# Nanobody mutations against the toxin RelE

The target is RelE, the toxin of a bacterial addiction module, and the sequence used here may cover only one domain. Its site comprises a strand near the N terminus, a helical surface that mixes charged and hydrophobic residues, and adjoining loops.

Target sequence: MTYRVLLKKNASKQFASLSEKDQKRVLASLNELRVHPYAGKKLHGDLQGLWSIRVWPYRIIYTVEKKIVTVTVVSIGDRKNIYKKLKSYCSKCG

Starting nanobody: QVQLQESGGGLVQAGGSLRLSCAASGQTSRIRIMGWFRQAPGKEREFVALIFRSSGNTYYADSVQGRFTISRDNAETTVYLQMNSLKPEDTAVYYCAALVQGSDDPLSRELYWGQGTQVTVSS

Structure prediction before any mutation:
């Protein structure tokens, strides 16, 4: 089963701000989620419902909606900042 | 929406060359990145090459650097993968990919994929 991979507004902006070399590394990792959407770590607590994969030094935060066979990337950034900013943005709003 | 069609796959002997094409159709002006991935039997799909629309810059996996060349036509709707000095380990299904800017929300992006074309390199 192959999932759609969508980058929402914030993630798309964050992606575009990366160097082209880093964009390439992120795209390669996002291709993996198309086939293995649950390959990342499941997040807990305030971040429940989200998943994380690493593309050092970045984290890619995403949701999986099995009903519509879609992976939605909600944030891309370094570890220190990404979780703080994520709490201020609702990944399920919209 | 964007549709991707690969062509040019086939059987070739080691040391030979092959050229793949990927034609994009639909809302192609929104394409920002195009490229190629491949999947060998029993292996995970891996990155091969990308070309960035705005810069024209290209990037390659280490395993194909110097042997493969990605290029595009003047309309930037078709990309090519020139594969030289082919080896049996290049045997795989090759997939075209595109990162496309959303039409309703230009700050969103979506990945699109072709159906794949088989490349078989015999010794």
């Amino acid at each position: 089963m192959t999932y759609r991979v969508l980058l929402k507004k914030n993630a798309s902006k964050q992606f575009a701000s990366l160097s082209e070399k880093d964009q390439k590394r992120v795209l390669a990792s996002l291709n993996e989620l198309r086939v293995h959407p649950y390959a990342g770590k499941k997040l807990h607590g305030d971040l429940q419902g989200l998943w994380s994969i690493r593309v050092w030094p970045y984290r890619i935060i995403y949701t999986v909606e099995k009903k519509i066979v879609t992976v939605t990337v909600v944030s891309i950034g370094d570890r220190k900042n990404i979780y703080k900013k994520l709490k201020s943005y609702c990944s399920k709003c919209g | 929406q964007v549709q991707l069609q690969e062509s040019g796959g086939g059987l070739v002997q080691a040391g030979g060359s092959l050229r793949l094409s990927c034609a994009a159709s639909g809302q192609t002006s929104r394409i920002r990145i195009m490229g190629w991935f491949r999947q060998a039997p029993g292996k995970e799909r891996e990155f091969v090459a990308l070309i960035f629309r705005s810069s024209g810059n290209t990037y390659y996996a280490d395993s194909v650097q110097g042997r493969f060349t990605i290029s595009r036509d003047n309309a930037e709707t078709t990309v090519y993968l020139q594969m030289n000095s082919l080896k049996p380990e290049d045997t795989a299904v090759y997939y075209c990919a595109a990162l496309v800017q959303g039409s309703d929300d230009p700050l969103s992006r979506e990945l699109y994929w072709g159906q794949g074309t088989q490349v078989t390199v015999s010794s």

All structures and binding changes described here are predictions of a computational model, not experimental observations. Numbering is sequential along each chain and follows no antibody scheme. Every mutation is in the binder. Each candidate is built on and compared with the reference, the best design up to that point.

## L99V

Leu99 in CDR3 rests against target Phe15 and Leu27. With L99V, the binder is predicted to hold the target far less firmly. No reliable pose emerges, so the new contacts are unknown. Valine is shorter and branches nearer the backbone, and it may fail to reach this hydrophobic patch.

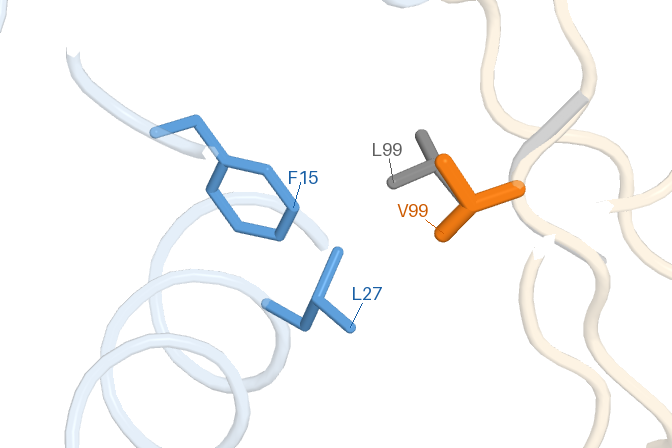
L99V beside target Phe15 and Leu27, with the old side chain gray, the new one orange and target residues blue. Here and below, any dashes link polar atoms that lie close in one sampled model; the text counts only contacts that most of the models share.

## R109A

Arg109 in CDR3 makes a backbone-to-backbone hydrogen bond with target Leu7 and also hydrogen-bonds to target Ser12. R109A is a predicted winner for binding and becomes the reference. Alanine keeps only the Leu7 bond. Arginine's bonds to Ser12 appear dispensable, and removing a positive charge near target Lys8 and Lys9 may be what helps.

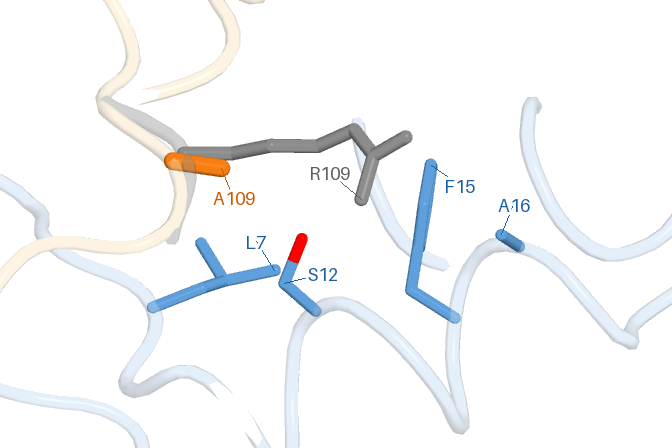
R109A with target Leu7, Ser12, Phe15 and Ala16.

## F52N + P106Q + A109M

Phe52 in CDR2 lies against target Glu20 and Gln23. In CDR3, Pro106 has no lasting contact and Ala109 bonds to target Leu7. This candidate should bind much less tightly than the reference.

Asn52 hydrogen-bonds to Glu20 but leaves Gln23, and Gln106 grazes target Lys9. Met109 keeps the Leu7 bond and packs against target Leu7, Ser12 and Phe15, while binder Leu111 loses its packing on target Val5. Losing the ring at 52 could outweigh the added contacts, but the three mutations cannot be separated.

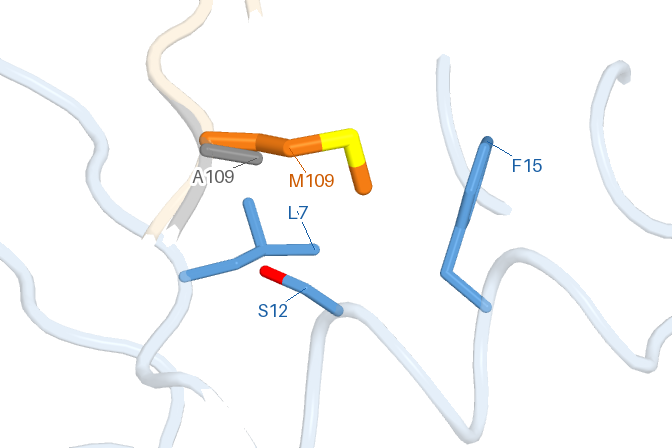
A109M with target Leu7, Ser12 and Phe15.

## N57L

Asn57 in CDR2 hydrogen-bonds to target Glu20. With N57L, engagement with the target likely fades sharply. Leucine only brushes Glu20, and the bond from binder Glu44 to target His36 also disappears, although a little new packing forms elsewhere. A hydrocarbon side chain cannot donate a hydrogen bond, which probably leaves the carboxylate less well satisfied.

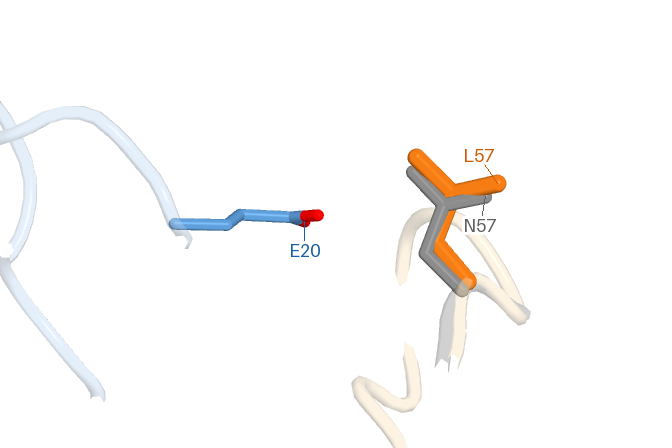
N57L beside target Glu20.

## L107N

Leu107 in CDR3 touches target Lys9 and Ser12 in the starting design but has no stable contact in the reference. L107N is predicted to reduce affinity. Asparagine packs against Lys9 and makes a backbone hydrogen bond to Ser12, so the contacts do not account for the loss.

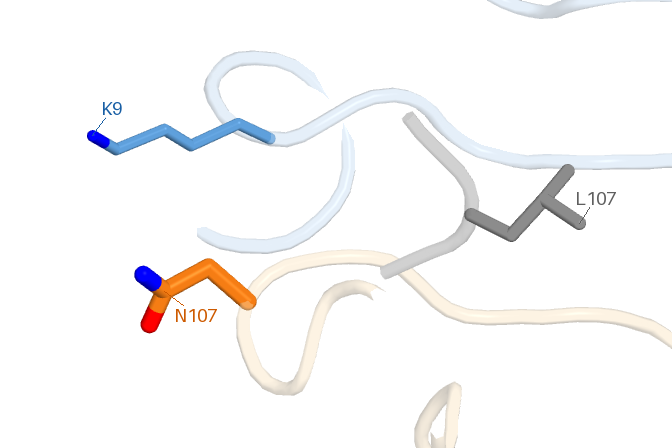
L107N near target Lys9, with the old binder overlaid on the new pose.

## A109Y

Ala109 meets the target through its backbone bond to Leu7. The modelled effect of A109Y is a large drop in binding. Tyrosine keeps that bond, adds a backbone bond to target Ser12 and packs against Ser12 and Phe15. However, binder Leu111 comes off target Leu30. The rigid ring may be hard to fit without shifting the rest of CDR3.

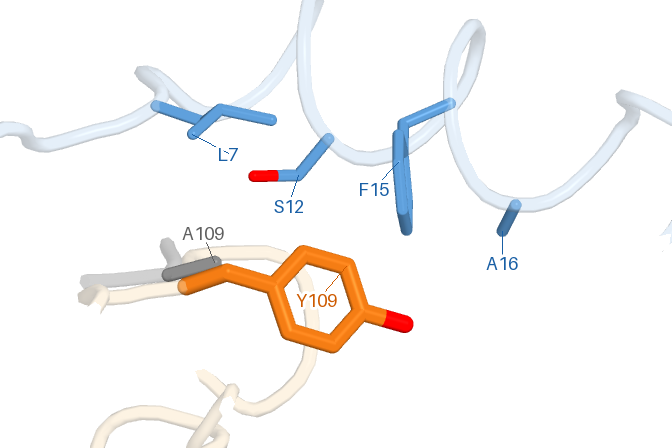
A109Y with target Leu7, Ser12, Phe15 and Ala16.

## Y59T + D105E + S108K

Tyr59 in CDR2 hydrogen-bonds to target Glu20 and lies across Glu20, Lys21 and Lys24. In CDR3, Asp105 skims target Lys9, and Ser108 lightly touches target Leu7, Lys8, Lys9 and Ser12. With these mutations, the binder is expected to hold the target far less firmly.

Thr59 reaches only Lys24, while Glu105 and Lys108 remain marginal contacts. Binder Glu44 loses its bond to target His36, and binder Leu111 its packing on target Val5. Placing a lysine beside two target lysines is a plausible cost, though no single mutation can be blamed.

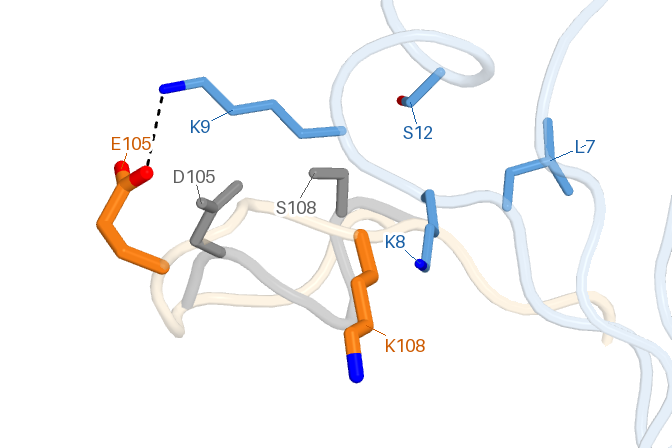
S108K and D105E near target Leu7, Lys8, Lys9 and Ser12.

## F52K + N57A + D105E

Phe52 covers target Glu20 and Gln23, Asn57 bonds to Glu20, and Asp105 grazes target Lys9. The combination is a heavy loser for predicted binding and yields no dependable pose. It removes both a ring and a hydrogen-bond donor around Glu20, which may be too much for that patch, but the individual effects are unresolved.

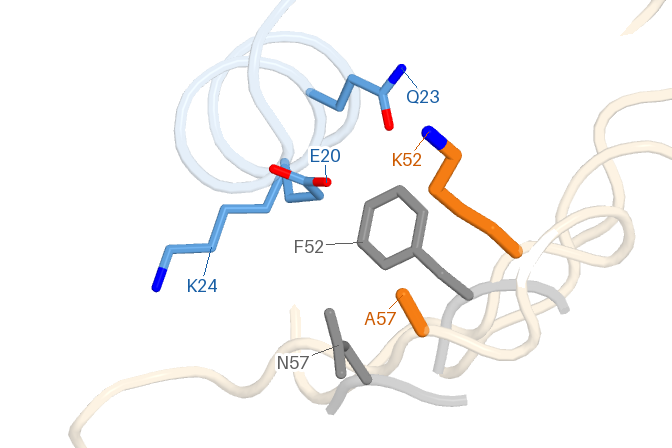
F52K and N57A with target Glu20, Gln23 and Lys24.

## L50F

Leu50 in CDR2 sits against target Lys24. The L50F variant should bind less tightly than the reference. Phenylalanine retains Lys24 and also reaches target Leu27, so no missing contact explains the result. The larger ring may crowd a space that leucine already fills well.

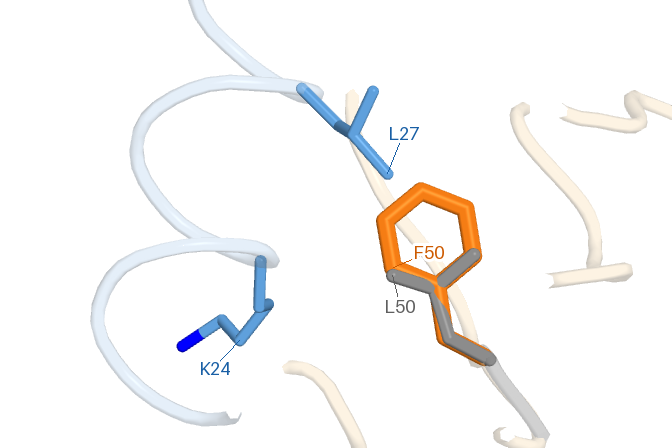
L50F with target Lys24 and Leu27.

## A109P

Ala109 pairs its backbone with that of target Leu7. With A109P, engagement likely falls away steeply, and no trustworthy pose is found. Proline lacks an amide hydrogen and restricts the backbone, either of which could disrupt the pairing with the target's strand.

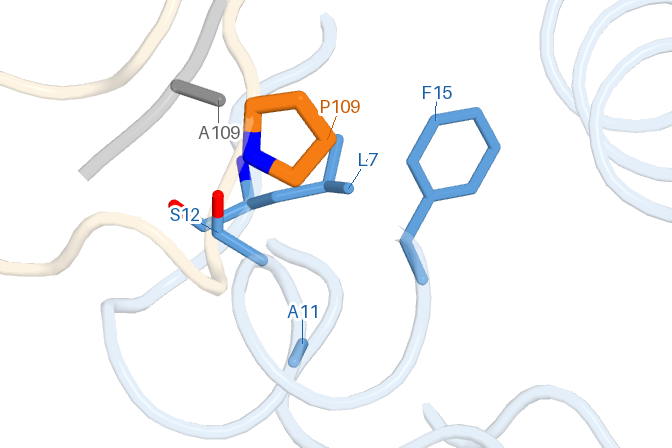
A109P overlaid on the earlier design's pose, with target Leu7, Ala11, Ser12 and Phe15.

## S55K

Ser55 in CDR2 hydrogen-bonds to target Glu20. S55K is predicted to lower affinity. Despite its opposite charge, lysine makes no lasting contact with Glu20, and the bond from binder Glu44 to target His36 is lost. A short donor probably suits this spot better than a long, flexible one.

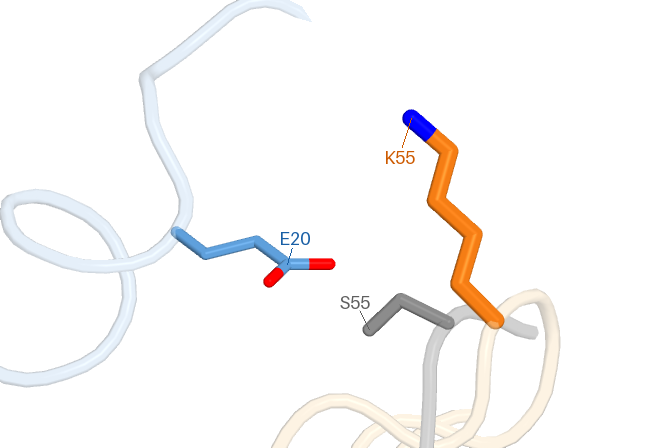
S55K near target Glu20.

## L107G

Leu107 has no stable target contact in the reference. In the model, L107G boosts binding, and this candidate becomes the reference. Gly107 makes a backbone bond to target Ser12, and binder Ser108 settles against target Lys8. Asn107 also bonds to Ser12 without benefit, so the gain more likely comes from glycine's small size or backbone freedom.

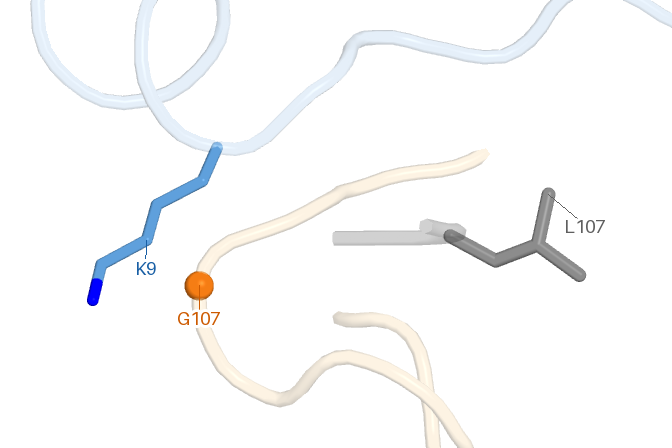
L107G near target Lys9, with the old binder overlaid on the new pose.

## R32Y

Arg32 in CDR1 makes no persistent contact with the target. With R32Y, the binder is predicted to hold the target much less firmly. Tyrosine finds no steady partner here either, and binder Glu44 loses its bond to target His36. The local contacts offer no explanation for so large a change.

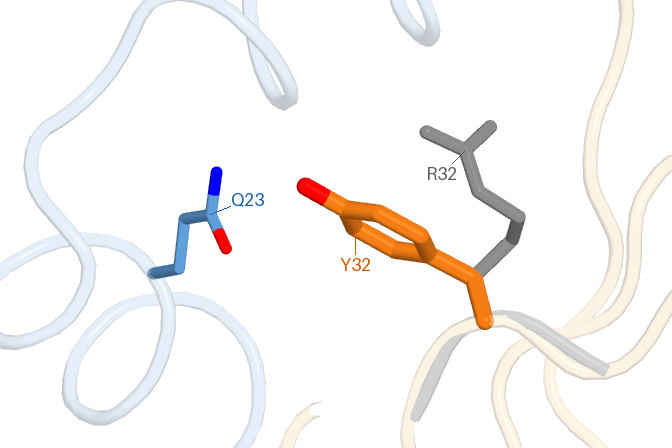
R32Y near target Gln23.

## S108V

Ser108 rests against target Lys8. S108V is roughly neutral for predicted binding, so the reference is unchanged. Valine only skims target Leu7, Lys8 and Lys9, which suggests that close packing from this position contributes little.

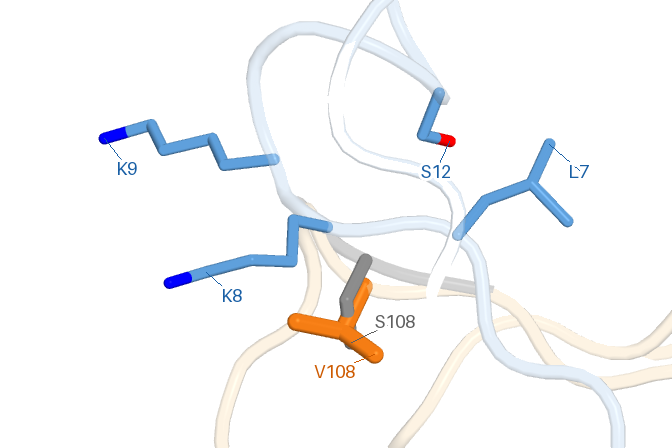
S108V with target Leu7, Lys8, Lys9 and Ser12.

## R32Y + P106T + A109M

Arg32 and Pro106 have no steady target contacts, and Ala109 has its backbone bond to target Leu7. This candidate should bind more tightly than the reference, and it takes over that role.

Tyr32 now packs against target Phe15 and hydrogen-bonds to Gln23, while Thr106 brushes target Lys9. Met109 keeps the Leu7 bond and adds packing and a backbone bond to target Ser12. Binder Arg45 gains a backbone bond to target Asn31, binder Trp113 loses its bond to that residue, and binder Leu111 leaves target Val5 and Leu30 as packing partners.

R32Y alone and A109M in another combination both come with large predicted losses. The mutations may therefore depend on one another or on the surrounding loop, and the credit belongs to the set.

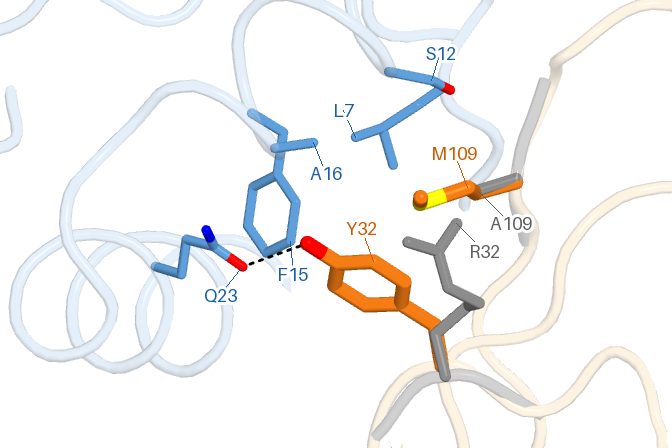
A109M and R32Y with target Leu7, Ser12, Phe15, Ala16 and Gln23.

## L111Q

Leu111 in CDR3 pairs its backbone with target Val5 and packs against target Leu27. With L111Q, engagement likely weakens. Glutamine keeps the backbone bond but packs on Val5 instead of Leu27, and binder Glu110 comes away from target Leu6. A polar amide is probably a poor match for this hydrophobic surface.

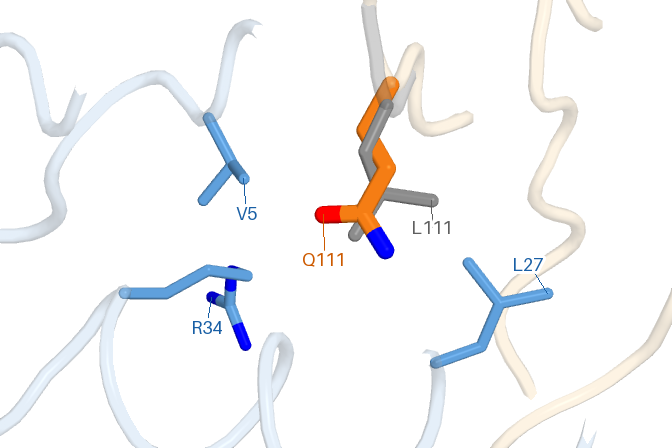
L111Q with target Val5, Leu27 and Arg34.

## Y59Q

Tyr59 bonds to target Glu20 and spans Glu20, Lys21 and Lys24. Y59Q is predicted to leave affinity about the same and is not carried forward. Glutamine keeps only the Lys24 contact, and binder Tyr32 loses its bond to target Gln23. Both lost hydrogen bonds appear expendable in this setting, perhaps because they are exposed to solvent.

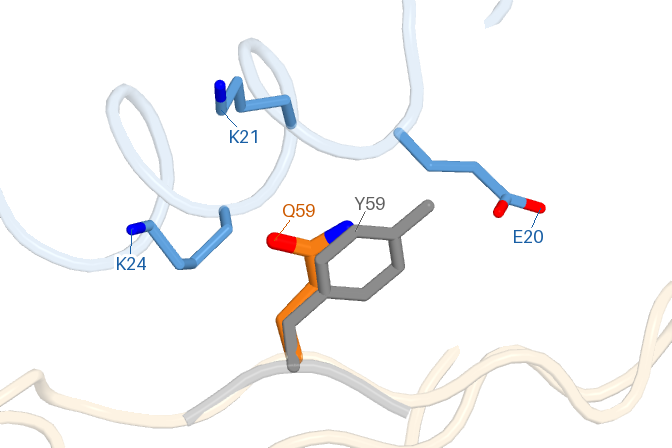
Y59Q with target Glu20, Lys21 and Lys24.

## F52K

Phe52 lies against target Glu20 and Gln23. On its own, F52K greatly reduces modelled binding. Lysine touches Glu20 without forming a salt bridge and leaves Gln23. Binder Ser55 loses its bond to Glu20, and packing is also lost between binder Leu111 and target Leu27 and between binder Arg45 and target Arg34. The ring probably helps seat the binder on the helix in a way a flexible chain cannot.

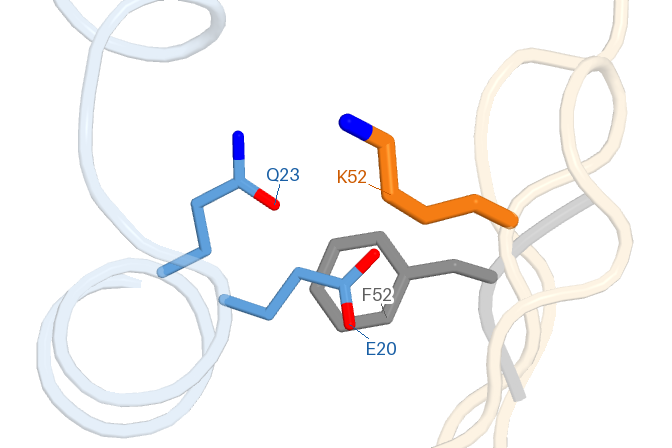
F52K with target Glu20 and Gln23.

## L50G + F52Y + S55N

Leu50 contacts target Lys24, Phe52 covers target Glu20 and Gln23, and Ser55 bonds to Glu20. With all three mutated, the binder is expected to hold the target far less firmly.

Tyr52 keeps its packing and adds a bond to Gln23, and Asn55 still bonds to Glu20, but Gly50 loses touch with the target. Binder Tyr60 gains a backbone bond to Lys24, while binder Glu44 and Arg45 lose contacts around target Asn31, Arg34 and His36. A gap at position 50 is a plausible cause, although that mutation is not tested alone.

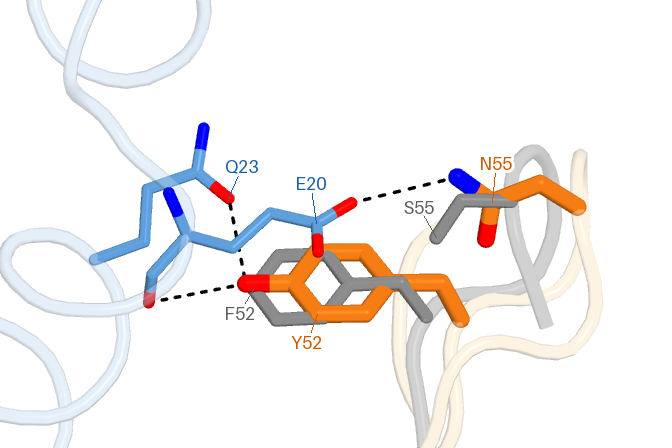
F52Y and S55N with target Glu20 and Gln23.

## The resulting design

The best design differs from the start by R32Y + P106T + L107G + R109M, with position 109 passing through alanine. It is predicted to bind far better than the starting nanobody, and its interface is modelled with confidence.

Final sequence: QVQLQESGGGLVQAGGSLRLSCAASGQTSRIYIMGWFRQAPGKEREFVALIFRSSGNTYYADSVQGRFTISRDNAETTVYLQMNSLKPEDTAVYYCAALVQGSDDTGSMELYWGQGTQVTVSS

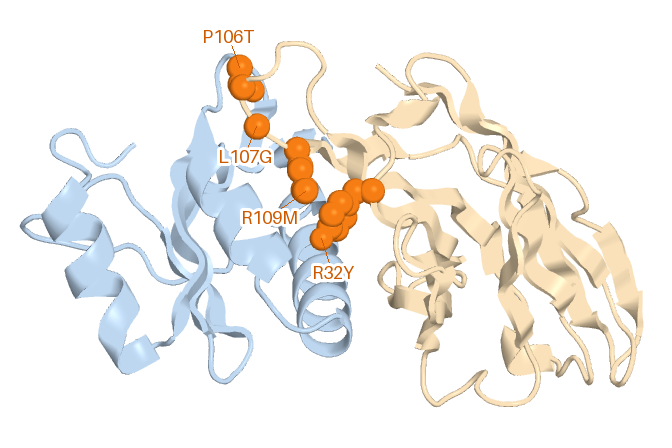
The whole final complex, with the target pale blue, the binder pale orange and side chains that differ from the start as orange spheres.

## What RelE wants from a binder

Along the target's strand, the predictions favor backbone pairing from binder positions 109 and 111 to Leu7 and Val5, with binder Glu110 forming a salt bridge to target Arg4. Position 109 takes alanine, or methionine alongside Tyr32 and Thr106. Glycine is preferred at 107, and 108 tolerates serine or valine.

Over target Phe15 and Leu27, the predictions favor hydrophobic side chains, with leucine at binder positions 99 and 111 and Ile33 alongside. Around target Glu20, Gln23 and Lys24, they favor leucine at 50, phenylalanine at 52 and short hydrogen-bond donors at 55 and 57, while 59 accepts tyrosine or glutamine. Binder framework residues Phe37, Glu44, Arg45, Phe47 and Trp113 complete the modelled interface, though none is varied.

The predictions argue against proline or tyrosine at 109, valine at 99, phenylalanine at 50, leucine at 57, asparagine at 107, glutamine at 111 and R32Y on its own. They also disfavor lysine at 52 or 55, even though an acidic target residue is close by.